# Editing a minibinder against a restriction endonuclease S subunit

The starting design was a 74-residue minibinder that laid two strands, a loop and a helix against a largely helical patch of restriction endonuclease subunit S from an unclassified Olsenella.

Target sequence, possibly a single domain: MKIEDICTRICSGGTPKSGKAEYYENGTIPWLNTKEINFNRIQATETFITEEGLNNSSAKWIKPHAVIVAMYGATAGRVAVAETPLTTNQACCNLEVDETIADYRYIYYWGWYRFSVPFSLGCKG

Starting binder: MKTLYFLVKMPGFEVEFNFEFDEKGNHTVRYRRKPSKAKMPESEIKASEPLSLKEMKKAFDIIDKVLEEAKKEQ

Co-folded model of the target and the binder:
Amino acid sequence: MKIEDICTRICSGGTPKSGKAEYYENGTIPWLNTKEINFNRIQATETFITEEGLNNSSAKWIKPHAVIVAMYGATAGRVAVAETPLTTNQACCNLEVDETIADYRYIYYWGWYRFSVPFSLGCKG
Amino acid sequence: MKTLYFLVKMPGFEVEFNFEFDEKGNHTVRYRRKPSKAKMPESEIKASEPLSLKEMKKAFDIIDKVLEEAKKEQ
């Protein structure tokens, strides 16, 4: 089984420029950071971005049931599932599973061990 | 008869599942929960043959329920 054959999209996210308050202040768009990825289901994020932040970065909407893998740093290899539409920073590899072909939870639990190496996923944005 | 083996280890506990599916869509599940010294979550998944989408959904609905209960006991 190849992961890309059962996904509708594999992509990274983006980070709106942090020095621009208009990209973050009063934002309502959930924006996930890798520190929140810990073998969990994401119902809400700690940080939000604005529509301006979204439109001026590589951040993009990710569908519910996407499997999210942390690619870098101290959390590298940790996995989560999106439970609601959200966006992510660039350090997340987002696997949008075709649920007409596979149950996303197979990928999620398989990833608890098998996704510790982001390079093998080809998620370079 | 299809089978699915699923072992999941979490800090504090692990659960080993063995599923059997017949050709009529019926299933049986046997699982065992015990303490675990794992520092990070990990898993192992093995199926005797490719599962249908229905079989996968049934199995993971059960797995999710069992794991949620085990987490509450930690």

Binder Val8, Met10 and Pro41 gathered around target Trp112, while Phe6, Ile45, Phe60 and Leu67 surrounded target Tyr109. From the binder's helix, Asp61 and Asp64 paired with target Arg105. All structures and effects on binding described here came from a prediction model, not from experiments.

Each variant was made from the baseline, the best design so far. Edited residues are always the binder's.

## 1. Phe6Gln/Met10Ile/Ser43Ile

Phe6 rested on target Tyr109, Met10 lay against Trp112, and Ser43 hydrogen-bonded to the Tyr109 backbone. The variant scored far below the baseline and could not be placed reliably. Lost aromatic packing may have contributed, but the edits cannot be separated.

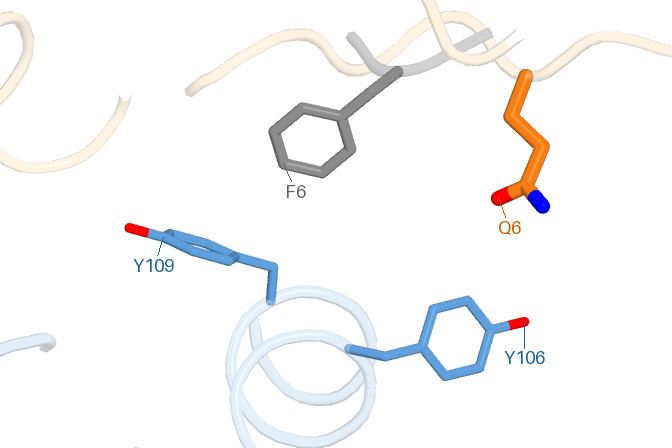
Phe6Gln overlaid on the baseline pose, with the old side chain gray, the new one orange, and target Tyr106 and Tyr109 blue. Here and below, any dashes link polar atoms that lie close in one sampled model; the text goes by what most predictions agree on, which may be fewer bonds.

## 2. Glu42Val/Ser43Leu/Phe60Trp

Glu42 grazed target Trp112, Ser43 bonded to the target backbone, and Phe60 sat among target Arg105, Tyr106 and Tyr109. Predicted binding was sharply reduced. No dependable pose emerged; tryptophan may have been too bulky for that site.

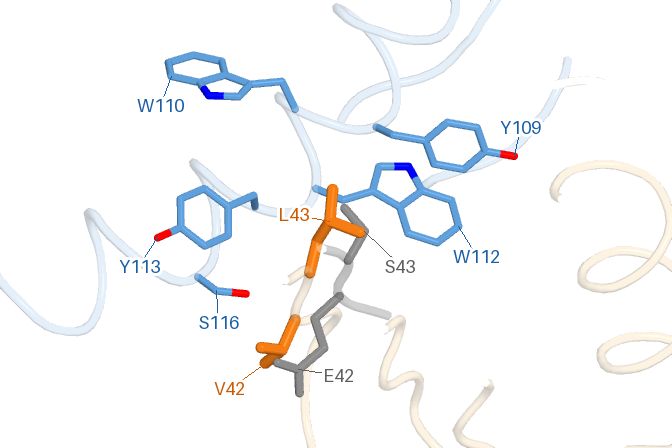
Ser43Leu and Glu42Val beside target Tyr109, Trp110, Trp112 and Tyr113.

## 3. Met10Glu/Met56Leu/Phe60Tyr

Met10 touched target Trp112, Met56 covered target Ala102, Asp103 and Tyr106, and Phe60 shared that tyrosine. This variant was predicted to bind far worse. Its placement was uncertain, leaving the new charge, the branched leucine and the added hydroxyl all suspect.

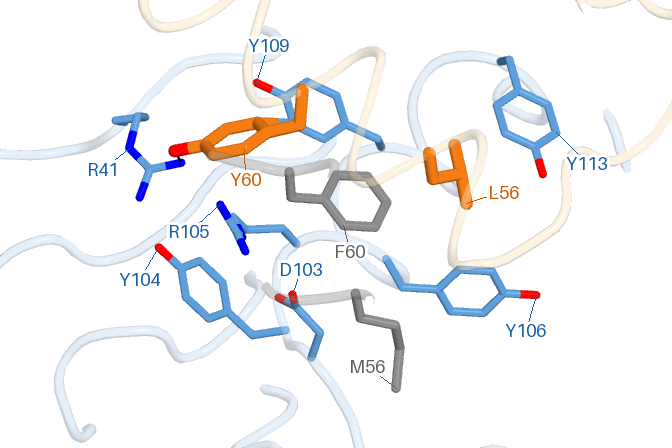
Phe60Tyr and Met56Leu near target Asp103, Arg105, Tyr106 and Tyr109.

## 4. Pro41Asn

Binder Pro41, in a loop, nestled against target Phe39 and Trp112. Replacing it greatly reduced predicted binding. Asparagine lost both contacts and only brushed target Tyr113, suggesting that proline's rigid, nonpolar ring suited the aromatic pair.

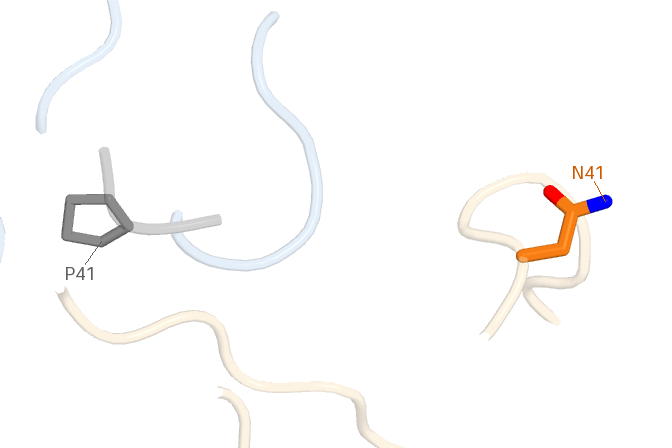
Pro41Asn with the old binder overlaid on the new pose and no target residue near enough to draw.

## 5. Lys9Pro/Asp61Gly/Leu67Arg

Lys9 skimmed target Trp112, Asp61 paired with Arg105, and Leu67 leaned on Tyr109. The combination scored far below the baseline, without a trustworthy pose. Besides removing an acid, it may have disturbed the fold, since proline fits poorly in strands and glycine loosens helices.

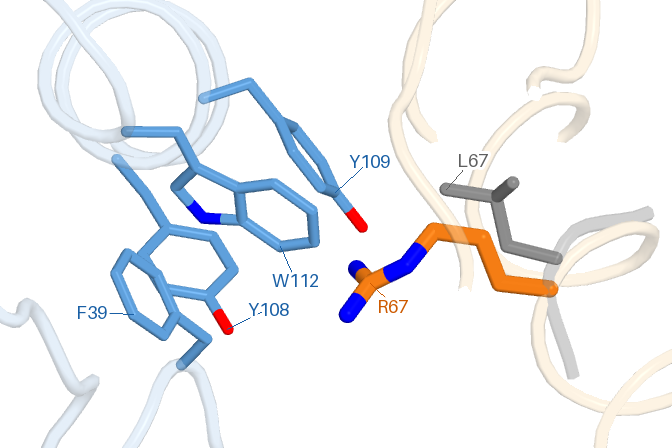
Leu67Arg overlaid on the baseline pose near target Phe39, Tyr109 and Trp112.

## 6. Asp64Met

Asp64 formed salt bridges with target Arg41 and Arg105 and a hydrogen bond with Tyr109. With methionine, predicted binding was drastically reduced. The complex was no longer well defined, probably because a neutral, greasy chain could not sustain that polar network.

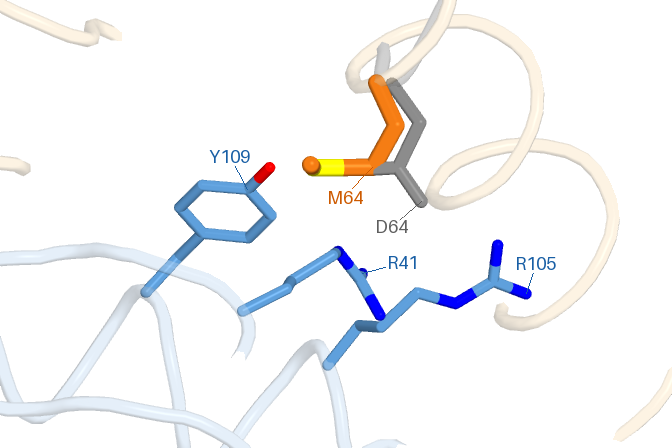
Asp64Met overlaid on the baseline pose with target Arg41, Arg105 and Tyr109.

## 7. Pro41Met/Glu42Leu/Leu53Tyr

Pro41 met target Phe39 and Trp112, Glu42 lightly touched Trp112, and Leu53 lay on target Thr100 and Ala102. The variant scored far below the baseline and had no clear placement. Losing the proline might have been enough, given the asparagine result.

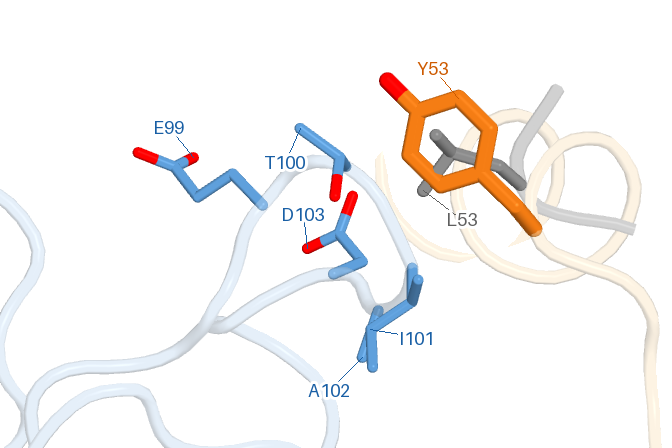
Leu53Tyr beside target residues Glu99 through Asp103.

## 8. Met40Val/Glu42Val/Asp64Val

Met40 rested against target Arg78, Glu42 lay at the edge of Trp112, and Asp64 bridged target Arg41 and Arg105. Predicted binding was heavily reduced. No reliable contacts could be read, though removing the acid at 64 was a likely contributor.

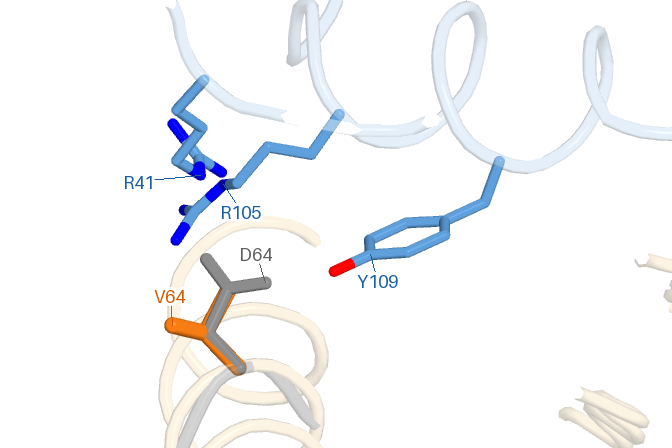
Asp64Val overlaid on the baseline pose near target Arg41, Arg105 and Tyr109.

## 9. Asp64Leu

Leucine roughly kept the shape of the aspartate facing target Arg41, Arg105 and Tyr109, without its charge. It was predicted to bind far worse, and its pose was uncertain. Together with methionine, this pointed to a need for the carboxylate.

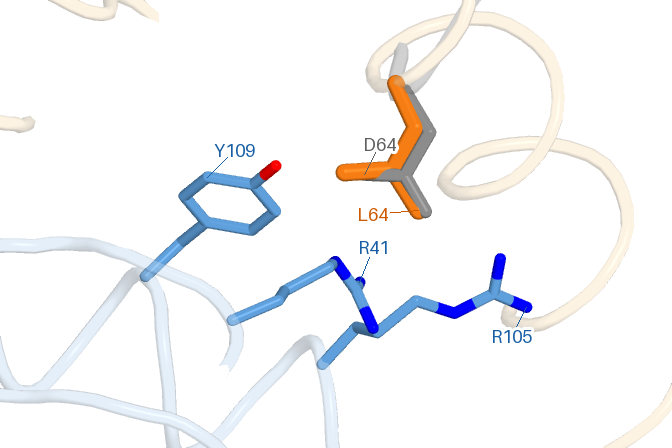
Asp64Leu overlaid on the baseline pose beside target Arg41, Arg105 and Tyr109.

## 10. Asn18Asp/Ser43Val/Met56Gln

Asn18 had no consistent target contact, Ser43 bonded to the backbone of target Tyr109, and Met56 covered target Ala102, Asp103 and Tyr106. The variant scored above the baseline, and all three edits were carried forward.

Val43 traded the hydrogen bond for packing against target Tyr109 and Trp112. Gln56 stayed on target Tyr106 and hydrogen-bonded to the Asp103 backbone, while Asp18 remained unengaged. Both interface changes plausibly helped, though neither was isolated.

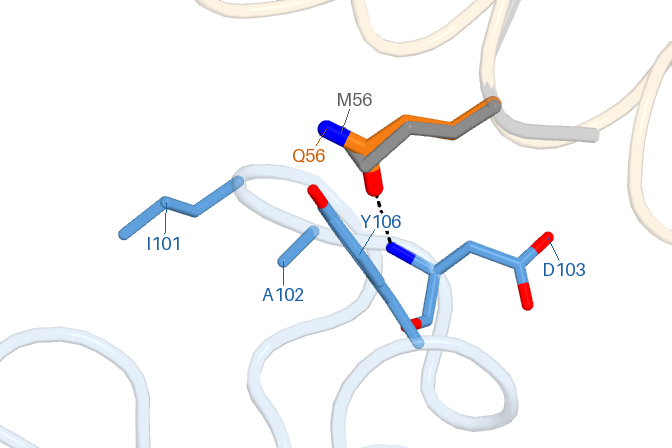
Met56Gln with target Ile101, Ala102, Asp103 and Tyr106.

## 11. Phe60Val

Phe60 pressed against target Arg105, Tyr106 and Tyr109, with a backbone hydrogen bond to Arg105. Predicted binding was improved, and this became the baseline.

Valine touched the same residues without that bond. Binder Leu51 now reached target Tyr106, Lys57 met Asp103, and Ile45 shifted from Tyr106 to Tyr113. The smaller side chain seems to have let its neighbours settle onto the target.

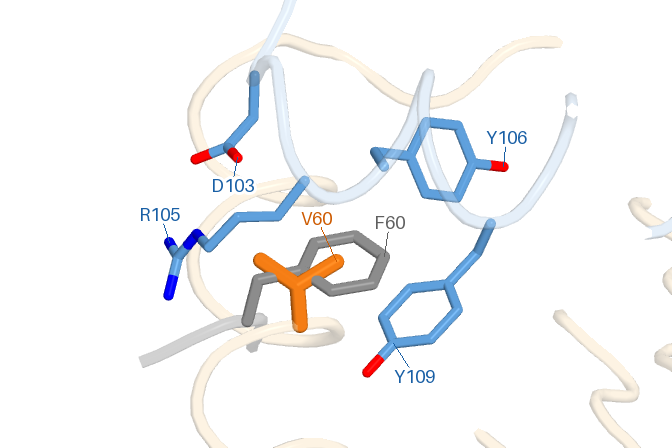
Phe60Val among target Asp103, Arg105, Tyr106 and Tyr109.

## 12. Leu67Val

Leu67 leaned on target Tyr109 from farther along the helix. The shortened version was predicted to bind worse. Valine scarcely reached the ring, binder Val60 lost it too, and Ile45 left target Tyr113, so leucine's length probably mattered.

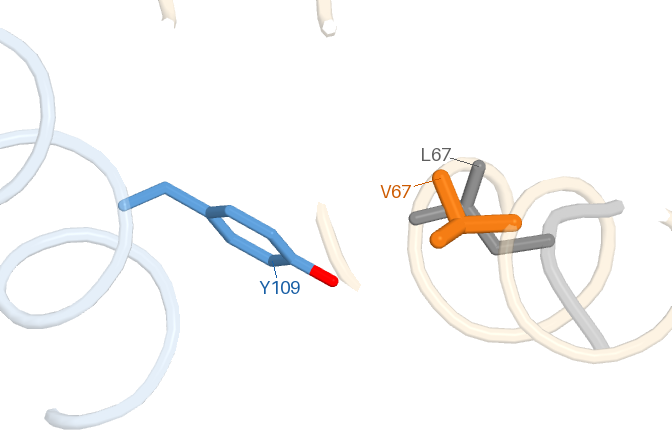
Leu67Val next to target Tyr109.

## 13. Ile45Val/Gln56Leu/Asp61Glu

Ile45 contacted target Tyr109, Trp110 and Tyr113, Gln56 bonded to the Asp103 backbone, and Asp61 paired with Arg105. The result scored far below the baseline, with no convincing pose. Leucine's inability to make glutamine's hydrogen bond was one possible cause.

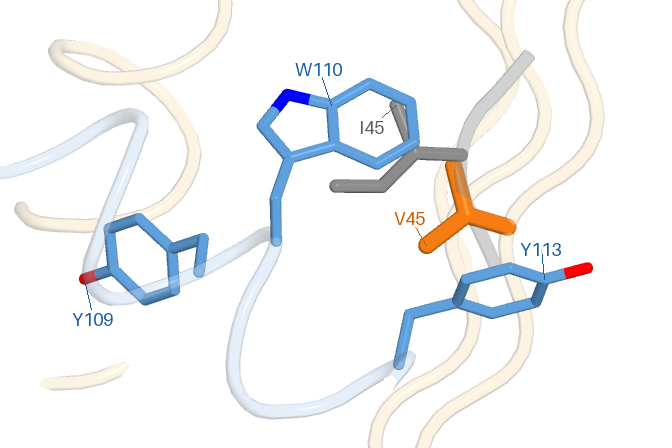
Ile45Val facing target Tyr109, Trp110 and Tyr113.

## 14. Ile45Phe/Lys57Arg/Asp64Glu

Ile45 sat in the target's aromatic cluster, Lys57 paired with target Asp103, and Asp64 held target Arg41, Arg105 and Tyr109. This variant was predicted to bind better and became the baseline.

Phe45 spanned target Tyr106, Tyr109, Trp110 and Tyr113. Glu64 preserved the polar network and added packing against Arg105 and Tyr109. Arg57 kept its salt bridge, though close to the like charge of target Arg105. Fuller packing may explain the gain, but no single edit can take the credit.

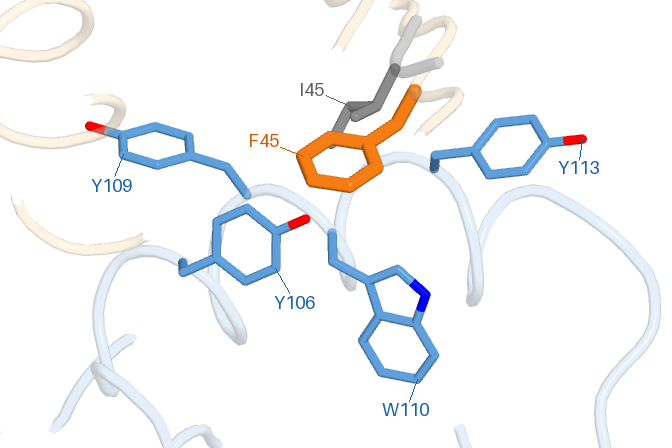
Ile45Phe among target Tyr106, Tyr109, Trp110 and Tyr113.

## 15. Phe6Ile/Glu44Trp/Arg57His

Phe6 lay on target Tyr109, Glu44 grazed Tyr113, and Arg57 paired with Asp103. Predicted binding was essentially unchanged, and the baseline stayed. Ile6 lost steady contact, Trp44 remained peripheral, and His57 hydrogen-bonded to target Asp103. Small gains and losses may have cancelled.

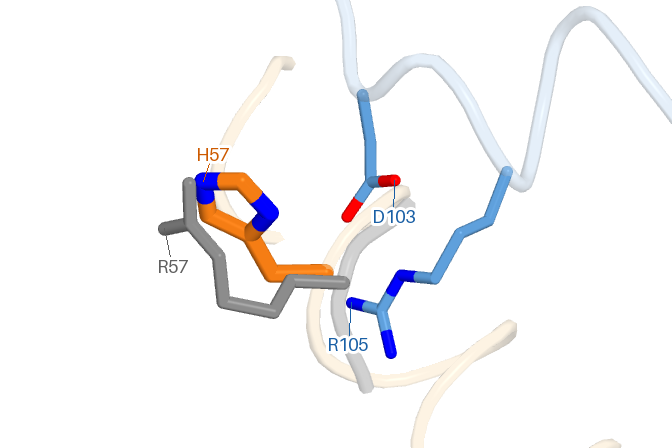
Arg57His near target Asp103 and Arg105.

## 16. Leu4Phe/Glu44Leu/Ile63Trp

Leu4 and Glu44 only brushed target Tyr106 and Tyr113, respectively, while Ile63 rested on Tyr109. The variant scored below the baseline. Phe4 gained packing against target Tyr106 and the other two positions kept their partners, so the contacts did not explain the decline.

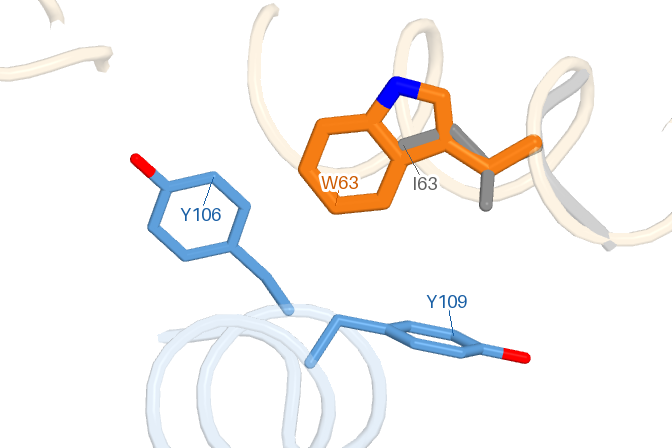
Ile63Trp beside target Tyr106 and Tyr109.

## 17. Phe6Met/Gln56Leu/Asp61Trp

Phe6 touched target Tyr109, Gln56 bonded to the Asp103 backbone, and Asp61 formed a salt bridge with Arg105. Predicted binding was severely reduced. The binder could not be positioned with confidence, perhaps because two polar anchors were removed together.

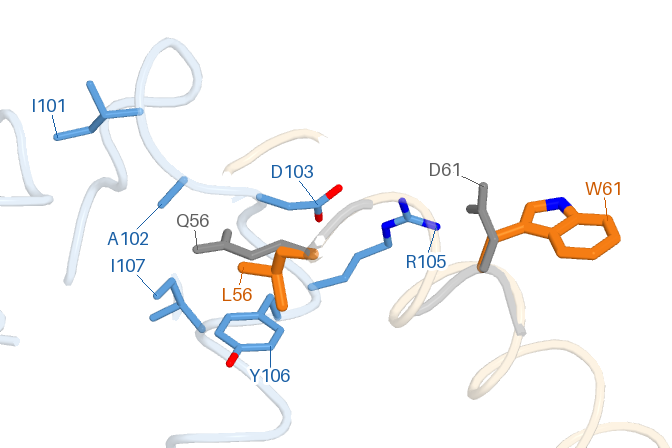
Gln56Leu and Asp61Trp overlaid on the baseline pose near target Ala102, Asp103, Arg105 and Tyr106.

## 18. Leu4Gln

Leu4 made only glancing contact with target Tyr106. Glutamine scored about level with the baseline and was not kept. It lay against that tyrosine and hydrogen-bonded to it, but binder Phe45 lost target Tyr109, possibly offsetting the gain.

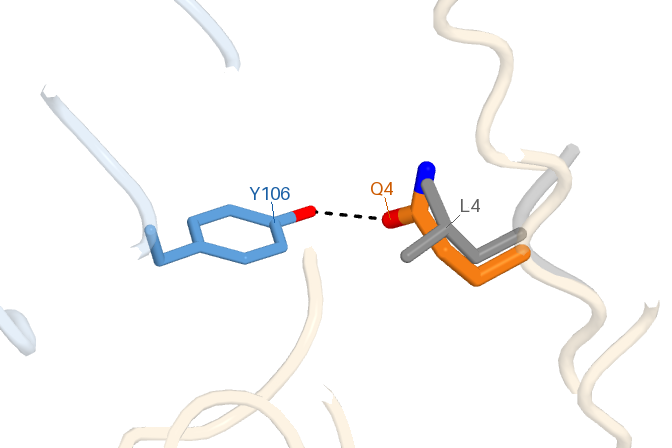
Leu4Gln next to target Tyr106.

## 19. Glu44Leu/Val60Trp/Asp61Glu

Glu44 skimmed target Tyr113, Val60 sat against Arg105 and Tyr106, and Asp61 paired with Arg105. The variant was predicted to bind far worse, with no reliable pose. Crowding at 60 would fit the earlier results, although Asp61Glu had also appeared in another large loss.

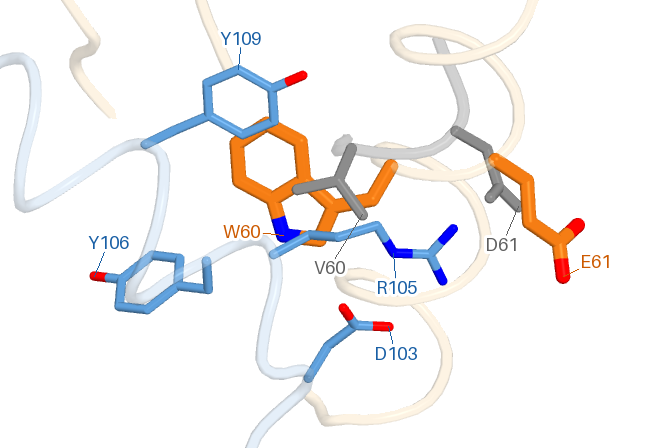
Val60Trp and Asp61Glu near target Asp103, Arg105, Tyr106 and Tyr109.

## What the predictions favor

The best design was variant 14, which scored far above the start and carried Asn18Asp/Ser43Val/Ile45Phe/Met56Gln/Lys57Arg/Phe60Val/Asp64Glu.

Final binder: MKTLYFLVKMPGFEVEFDFEFDEKGNHTVRYRRKPSKAKMPEVEFKASEPLSLKEQRKAVDIIEKVLEEAKKEQ

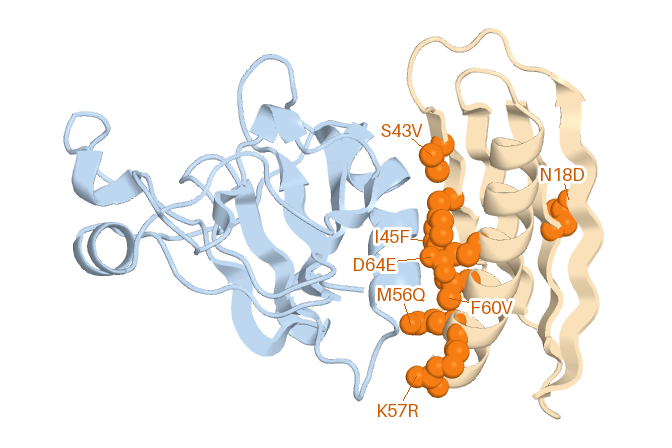
The final complex, with the target pale blue, the binder pale orange, and side chains that differ from the start as orange spheres.

Against the target's aromatic patch, the predictions favor nonpolar side chains sized to their sites. Single edits supported proline at binder position 41, valine over phenylalanine at 60, and leucine over valine at 67. Val43 and Phe45 fitted this pattern, though each arrived with other edits, and Val8 and Met10 completed the cover over target Trp112.

On the polar side, the clearest preference is an acid at binder position 64, facing target Arg41, Arg105 and Tyr109. Combined edits also suggest keeping Asp61 opposite target Arg105, with Gln56 and a hydrogen-bond donor at 57 engaging target Asp103.

The predictions argue against hydrophobic residues at 64 and against replacing Pro41. Leucine at 56, tryptophan or tyrosine at 60, and replacements of Asp61 always accompanied large losses, though none was tested alone. Added contact at position 4 brought no predicted gain, so preserving the central fit and its charge pairs appears to matter more than extending the rim.